# A minibinder against a DUF6950 family protein

The starting design is an 85-residue minibinder that lays a helix, a loop and a strand against its target, a DUF6950 family protein from Sedimenticola selenatireducens. All structures and binding effects described here are computed, and none is measured.

Target sequence: MMRLDGWEKRLMELLQAAHDRPFEWGNHDCALFAAAGVLAITGNDVAADVRGHYSSAKGALKVLKTLGMADLESATTHLLGNPVDTRLAGRGDVVLVETANGPTLAICAGIYAFAPGEKGSIAMARHAWRNAWKVG

Starting binder: MKYELEEIKEVSEEIKLIAKLLAKAAKRGNLIPDSEDEEIEEVIEEVFPADDVELAIPFEYNDELYAFVFTKEGIRRYLVKRKKQ

Predicted starting complex, target first:
């Protein structure tokens, strides 16, 4: 998977467009947002087969099970390759963040990564990241 | 202090956007800060009078560490440099 020319602008446009969107299972959740980042940067829509096919946390888990994946880390590794040290994550890469509500995927934008939250995007600093995947 | 501030007049539109997004997240209670932010906040407190700062957002972009300081009179923008030796 290779990054497209102009990926920097597309990433910024995605982050801005998503900032006020509330979290919504199956349409704007942490996995679909990370996939939107991959799409903006590389042109590959890794979530094409699952977007709109679930509407709850239980539905999301059922989709993962149907795909043979144990968790978000396994699914992300399958799609993006082996994780790297979080200090190697740069703009547009995907990170996994440990939160009080469990693991959350996020898009790296420097030392902060963004993910959907109930009332808009959540920003999480690098020290909270557990895993990172290079995109492109 | 480990850090010093260098005020800057112009930054890219990308950097302005990131700072705006972080400030919005912070106002919503949706920002989980870095452990080093406390030291940068201490430097800001030495530069600004008490109660002038509404919000201070340190962040890194393109390997540069920035601090945007939001005051009632406007936004002050700084490059954050580590003091060495």
């Amino acid at each position: 998977m290779m990054r497209l020319d102009g990926w920097e602008k597309r990433l910024m446009e995605l982050l801005q467009a998503a900032h006020d969107r509330p979290f919504e299972w199956g349409n704007h959740d942490c996995a679909l947002f990370a996939a939107a980042g991959v799409l903006a940067i590389t042109g590959n829509d890794v979530a094409a087969d699952v977007r709109g096919h679930y509407s709850s946390a239980k539905g999301a888990l059922k989709v993962l099970k149907t795909l043979g994946m144990a968790d978000l880390e396994s699914a992300t590794t399958h799609l993006l390759g082996n994780p790297v040290d979080t200090r190697l994550a740069g703009r547009g890469d995907v990170v996994l963040v440990e939160t009080a509500n469990g693991p959350t995927l996020a898009i790296c934008a420097g030392i902060y990564a963004f993910a959907p939250g109930e009332k808009g995007s959540i920003a999480m600093a690098r020290h909270a990241w557990r895993n990172a995947w290079k995109v492109g | 202090m480990k850090y010093e501030l260098e005020e800057i007049k112009e930054v890219s539109e990308e950097i302005k956007l990131i700072a705006k997004l972080l400030a919005k997240a912070a106002k919503r209670g949706n920002l989980i800060p870095d452990s080093e932010d406390e030291e940068i906040e201490e430097v800001i407190e030495e530069v600004f009078p008490a109660d002038d700062v509404e919000l201070a957002i340190p962040f890194e972009y393109n390997d540069e560490l920035y601090a945007f300081v939001f005051t009632k009179e406007g936004i002050r923008r700084y490059l954050v440099k580590r003091k060495k030796q």

The binder's first helix rests on target M12, L15, Q16, H19 and F114, with salt bridges to target R91 and D20. The following loop pairs its backbone with target A123 and A125. The second helix reaches target Y112, and the second strand lies against target R91, I111 and Y112.

Each variant is compared with the working design, the best one so far. All edits are in the binder, and target residues are labelled as such.

## The first helix and the adjoining loop

Carrying L21R/L22Y/K24N, the binder is predicted to bind far worse than the starting design. L21 ordinarily nestles among target L15, H19 and F114, L22 meets target Y112 and F114, and K24 pairs with target D20. The variant has no reliable pose. Placing charged arginine on a largely nonpolar patch is a plausible cause, though the edits cannot be separated.

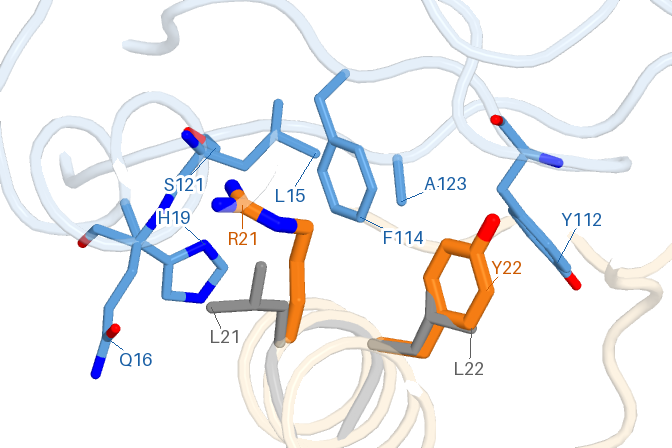
L21R/L22Y, laid onto the earlier design's pose near target L15, H19, Y112 and F114, with old side chains gray, new ones orange and target residues blue. Only one of the repeated predictions is pictured each time, with dashes for its possible hydrogen bonds; a bond that most other predictions lack is treated as absent in the text.

For L21V/I32L/E60R, the computed verdict is strongly destabilizing for binding. No dependable pose emerges, so only the old contacts offer clues. Valine shortens the side chain at 21, leucine reshapes the residue lying on target M124, and arginine puts a positive charge where E60 pairs with target R126. Any of these could contribute.

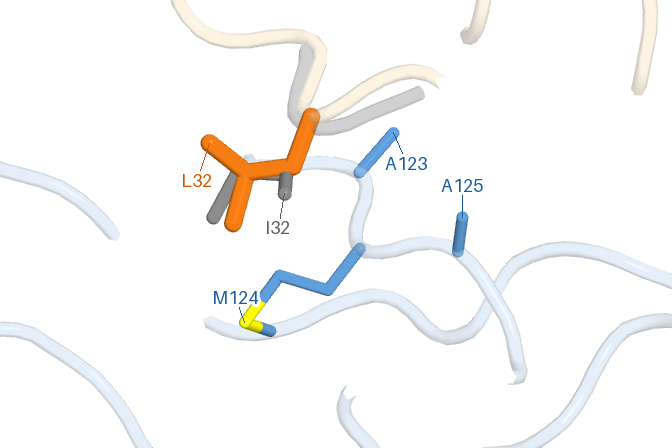
I32L beside target A123, M124 and A125.

Within the binder, L21P/I32G greatly decreases predicted affinity. The variant cannot be placed on the target with confidence. Proline lacks the amide hydrogen that a helix needs and may distort the segment facing target H19, while glycine removes the side chain that covers target M124 and may loosen the loop.

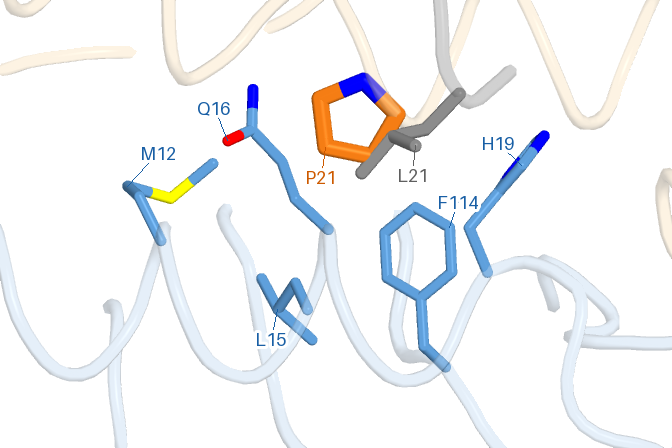
L21P among target M12, L15, Q16, H19 and F114.

With K24L, the binder is expected to grip the target better. Leucine gives up the salt bridge to target D20 but still lies against target H19, whose ring may suit a nonpolar neighbour. Elsewhere, D34 gains a backbone hydrogen bond to target Y112, and Y61 trades its hydrogen bond to target R91 for contact with target A109 and G110. K24L enters the working design.

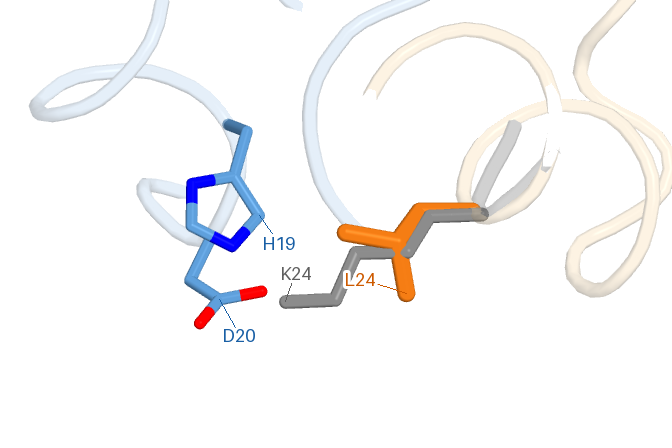
K24L next to target H19 and D20.

## Around target R91 and Y112

Calculations indicate that P33H/D34Q/Y61Q disfavors complex formation. The backbone hydrogen bonds from P33 to target H127 and from D34 to target Y112 disappear, as does the bond from D37 to target Y112. Glutamine at 61 only grazes target I111, where tyrosine covers target R91, A109 and G110. The cost may be shared between loop and strand.

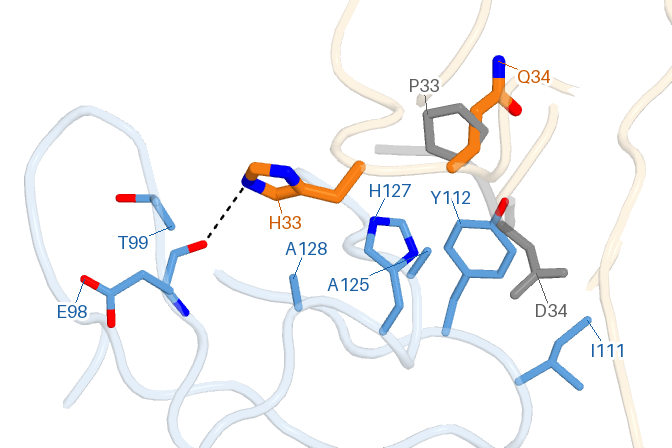
P33H/D34Q near target I111, Y112, A125 and H127.

On this prediction, E14Q/S35Y would make binding much weaker. E14 lies on target M12 and forms a salt bridge with target R91, whereas neutral Q14 offers only a hydrogen bond to that arginine. Position 35 merely brushes target H127 before and after. The lost charge is a likely cause, although tyrosine may contribute, and D34 and Y61 also lose contacts.

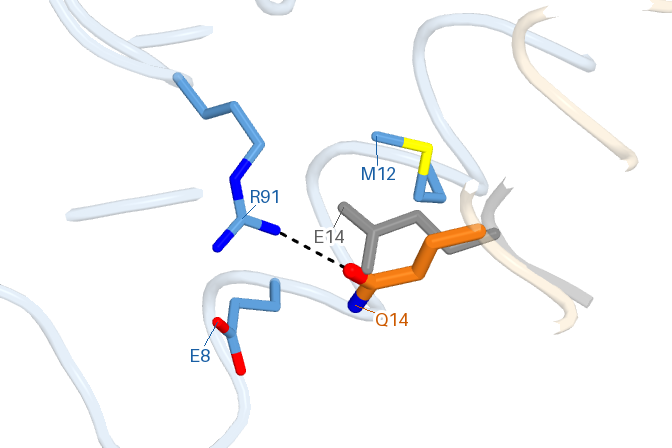
E14Q with target E8, M12 and R91.

Carrying N30L/L31E, the binder is modelled to bind far worse than the working design. N30 normally hydrogen bonds to the backbone of target S121 and A123 and rests on target I122, while L31 leans on target Y112. The variant finds no trustworthy pose, perhaps because leucine's side chain cannot hydrogen bond and glutamate is a poor partner for an aromatic face.

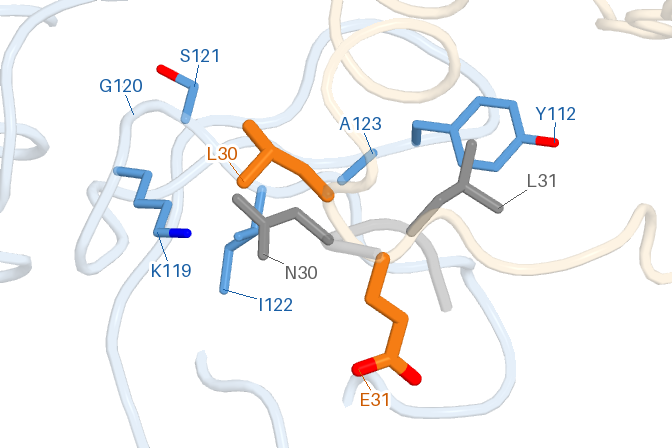
N30L/L31E alongside target Y112, S121, I122 and A123.

## The patch at target M12 and the second strand

For L17I/V47E, the predicted verdict is stabilizing for binding. Isoleucine touches target M12 and Q16 just as leucine does, and position 47, in the second helix, makes no lasting target contact in either form. The contacts do not explain the gain. Both edits are carried forward.

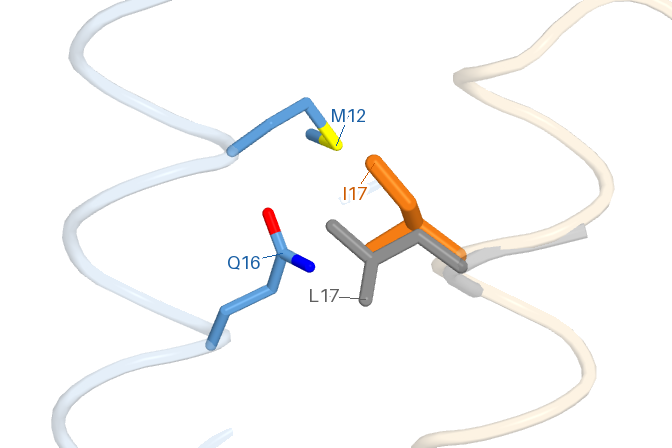
L17I against target M12 and Q16.

The I18L/V53L change decreases the binder's computed affinity. In the first helix, residue 18 shifts from target M12 to target F114, showing how isomeric side chains can reach different neighbours. Loop position 53 has no steady partner on the target. D34 and F59 lose their contacts with target Y112, and Y61 leaves target A109, which suggests that the binder sits differently.

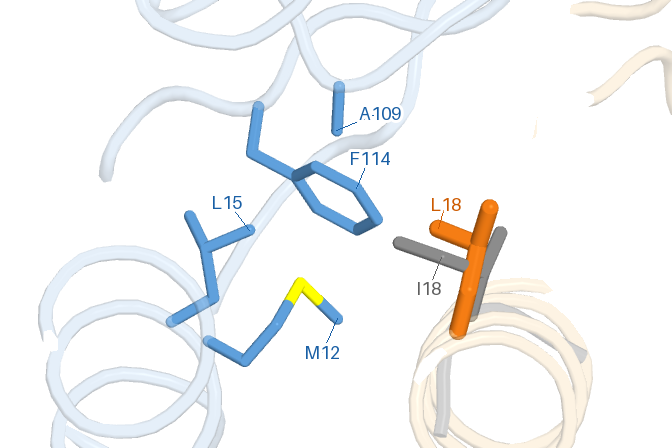
I18L among target M12, L15, A109 and F114.

With I18L/P58A, the binder is predicted to grip the target worse. L18 again moves from target M12 to F114, while strand position 58 stays at the fringe of target Y112. New polar contacts form with target D20 and R91, but D34 and Y61 lose others. Two setbacks sharing I18L cast suspicion on it, although it is never tested alone.

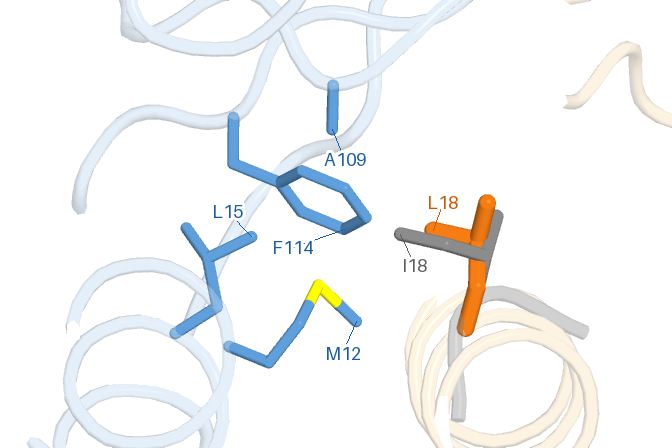
I18L in this variant, with target M12, L15, A109 and F114.

Calculations indicate that P49G/P58A/F59L disfavors association with the target. The F59 ring lies against target Y112, but the smaller leucine only skims target I111. D34 also exchanges its bond to target Y112 for contact with target A125 and H127. Lost aromatic packing may be responsible, or removing two prolines with little or no target contact may make the binder too flexible.

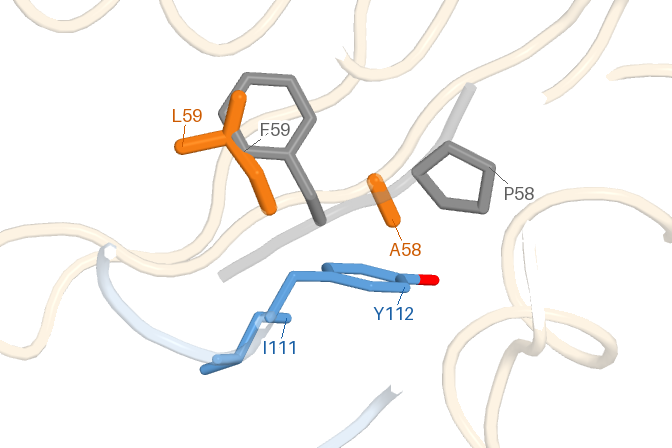
P58A/F59L beside target I111 and Y112.

## The second helix and its neighbours

By prediction, E38K/A56P would make binding much weaker. Neither position holds a steady target contact before or after, yet D34 loses its bond to target Y112 and Y61 leaves target A109 and G110. The effect is presumably indirect: proline may disrupt the second strand, or the charge reversal may disturb the second helix.

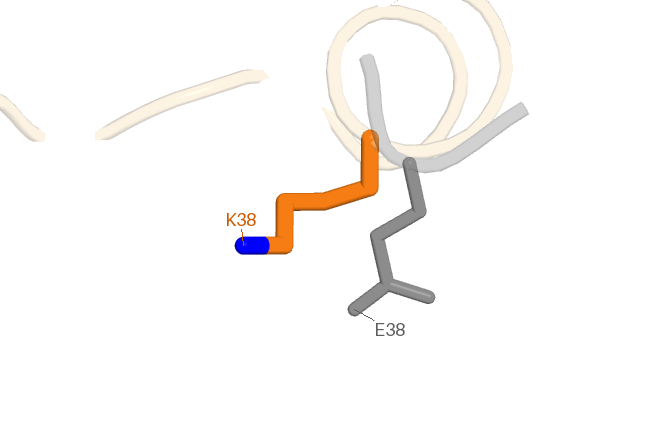
E38K, with no target residue near enough to be drawn.

Carrying S35E/V43K/N62D, the binder is predicted to bind far better than the working design. The longer E35 settles against target H127, which serine scarcely reaches. Residue 62 still only grazes target R91, though its new negative charge may attract the arginine, and position 43 has no lasting target contact. R28 and D34 gain packing on target H19 and I111, respectively. No single edit can be credited, and all three are kept.

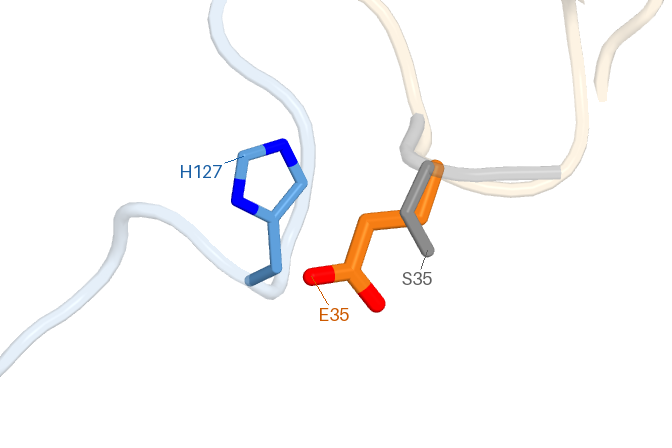
S35E next to target H127.

For D37M/Y61L, the computed verdict is a more stable complex. Methionine replaces a hydrogen bond to target Y112 with packing against it, which may spare the cost of stripping water from a carboxylate. L61 stays on target R91 but gives up target A109 and G110, so those contacts appear dispensable. Among other shifts, E14 now also lies against target R91. Both edits join the working design.

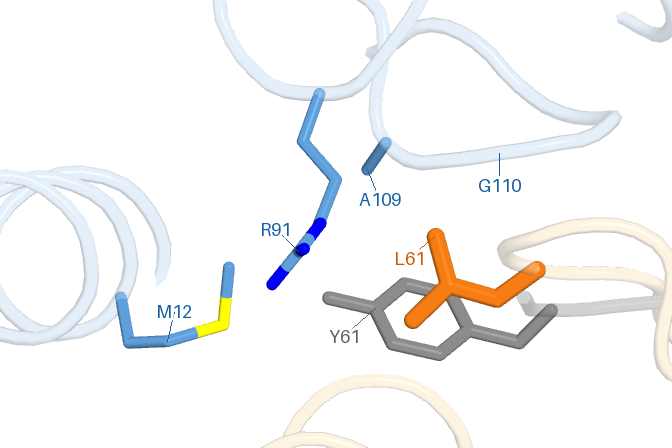
Y61L near target M12, R91, A109 and G110.

## Along the loop and the first helix

Within the binder, N30T leaves predicted affinity about the same. Threonine preserves the hydrogen bonds to the backbone of target S121 and A123 and the contact with target I122, so another small polar residue seems able to do this job. The working design retains N30.

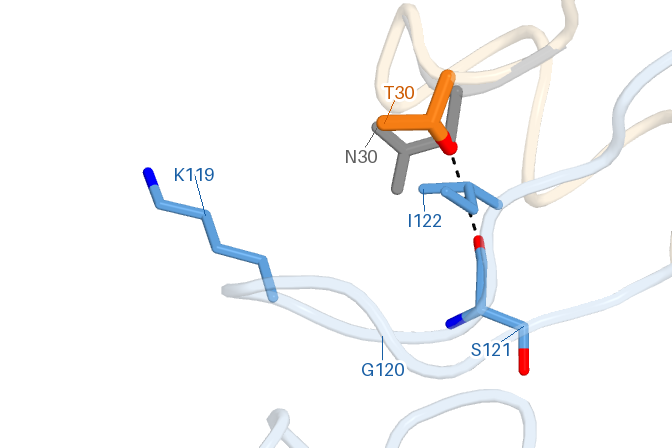
N30T beside target K119, G120, S121 and I122.

With R28H, the binder is expected to grip the target about as well as before. Arginine hydrogen bonds to the backbone of target H19 and pairs with target D20, while histidine merely brushes target K119. These polar contacts apparently add little, perhaps because water competes for them. R28 stays.

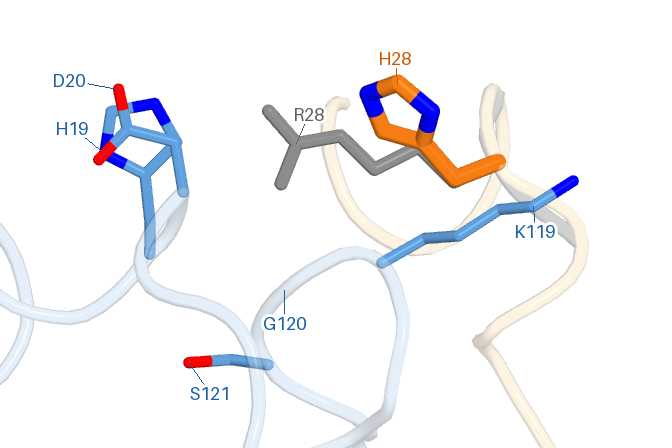
R28H near target H19, D20 and K119.

Calculations indicate that E14L strongly disfavors complex formation. Glutamate lies against target M12 and R91 and forms a salt bridge with the latter; with leucine, no reliable pose remains. This edit isolates position 14. Together with the earlier variant containing E14Q, it suggests that the negative charge matters here.

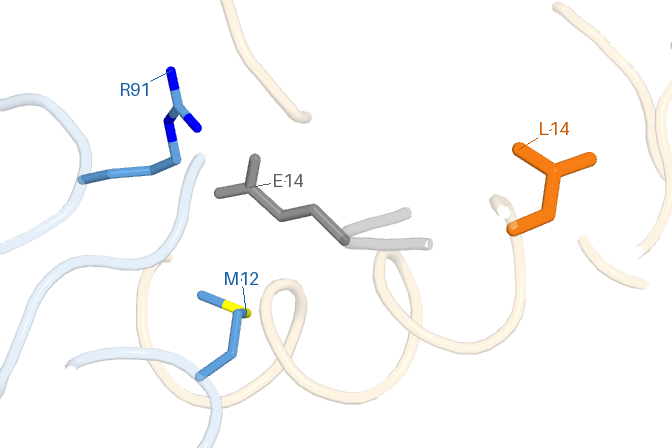
E14L, laid onto the earlier design's pose, with target M12 and R91.

On this prediction, I18V/D34Y would make binding far weaker. Valine still touches target M12, and residue 34 keeps target H127 while exchanging target A125 for I111. These modest changes do not account for so large a loss. A less snug fit at 18 or crowding by the tyrosine ring is possible.

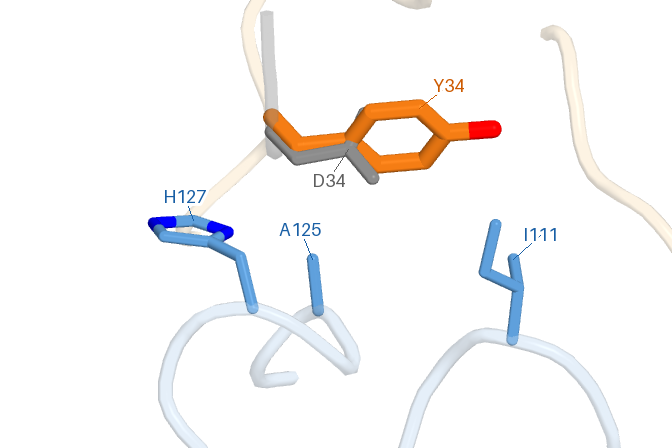
D34Y among target I111, A125 and H127.

## The interface as a whole

The best design carries L17I/K24L/S35E/D37M/V43K/V47E/Y61L/N62D. It is predicted to bind far better than the start, and its interface is modelled with confidence.

Final binder: MKYELEEIKEVSEEIKIIAKLLALAAKRGNLIPDEEMEEIEEKIEEEFPADDVELAIPFELDDELYAFVFTKEGIRRYLVKRKKQ

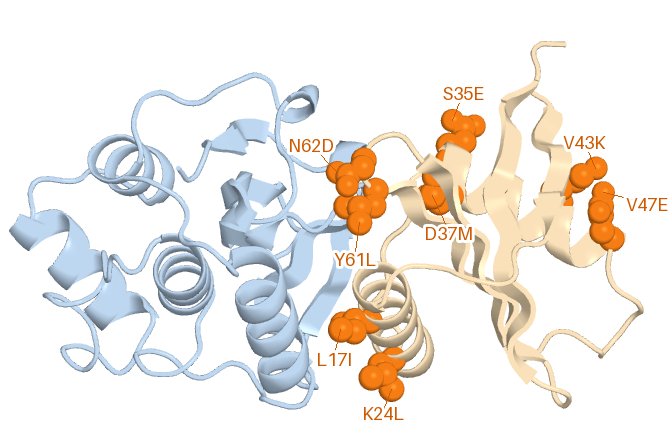
The final complex, with the target pale blue, the binder pale orange and side chains that differ from the start as orange spheres.

The predictions favor a first helix with a nonpolar face, built from I17, I18, L21, L22 and L24, covering target M12, L15, H19, Y112 and F114. Beside that face they favor glutamate at 14, paired with target R91. Salt bridges appear unequal in value: losing this one accompanies large predicted losses, whereas those to target D20 can be given up.

In the loop, the favored arrangement has a small polar residue at 30, either asparagine or threonine, and nonpolar L31 and I32, with the backbone paired to target A123 and A125. M37 and F59 add packing around target Y112, and L61 rests on target R91. Acidic residues at 35 and 62 belong to a large predicted gain, shared with V43K, and D62 forms a salt bridge with target R91 in the final model.

The clearest thing to avoid is replacing E14 with a nonpolar residue. With less certainty, because the edits come in groups, the predictions also argue against charge at 21 or 31, reshaping I18, bulk at 34, removing the ring at 59, and introducing proline into the first helix or second strand.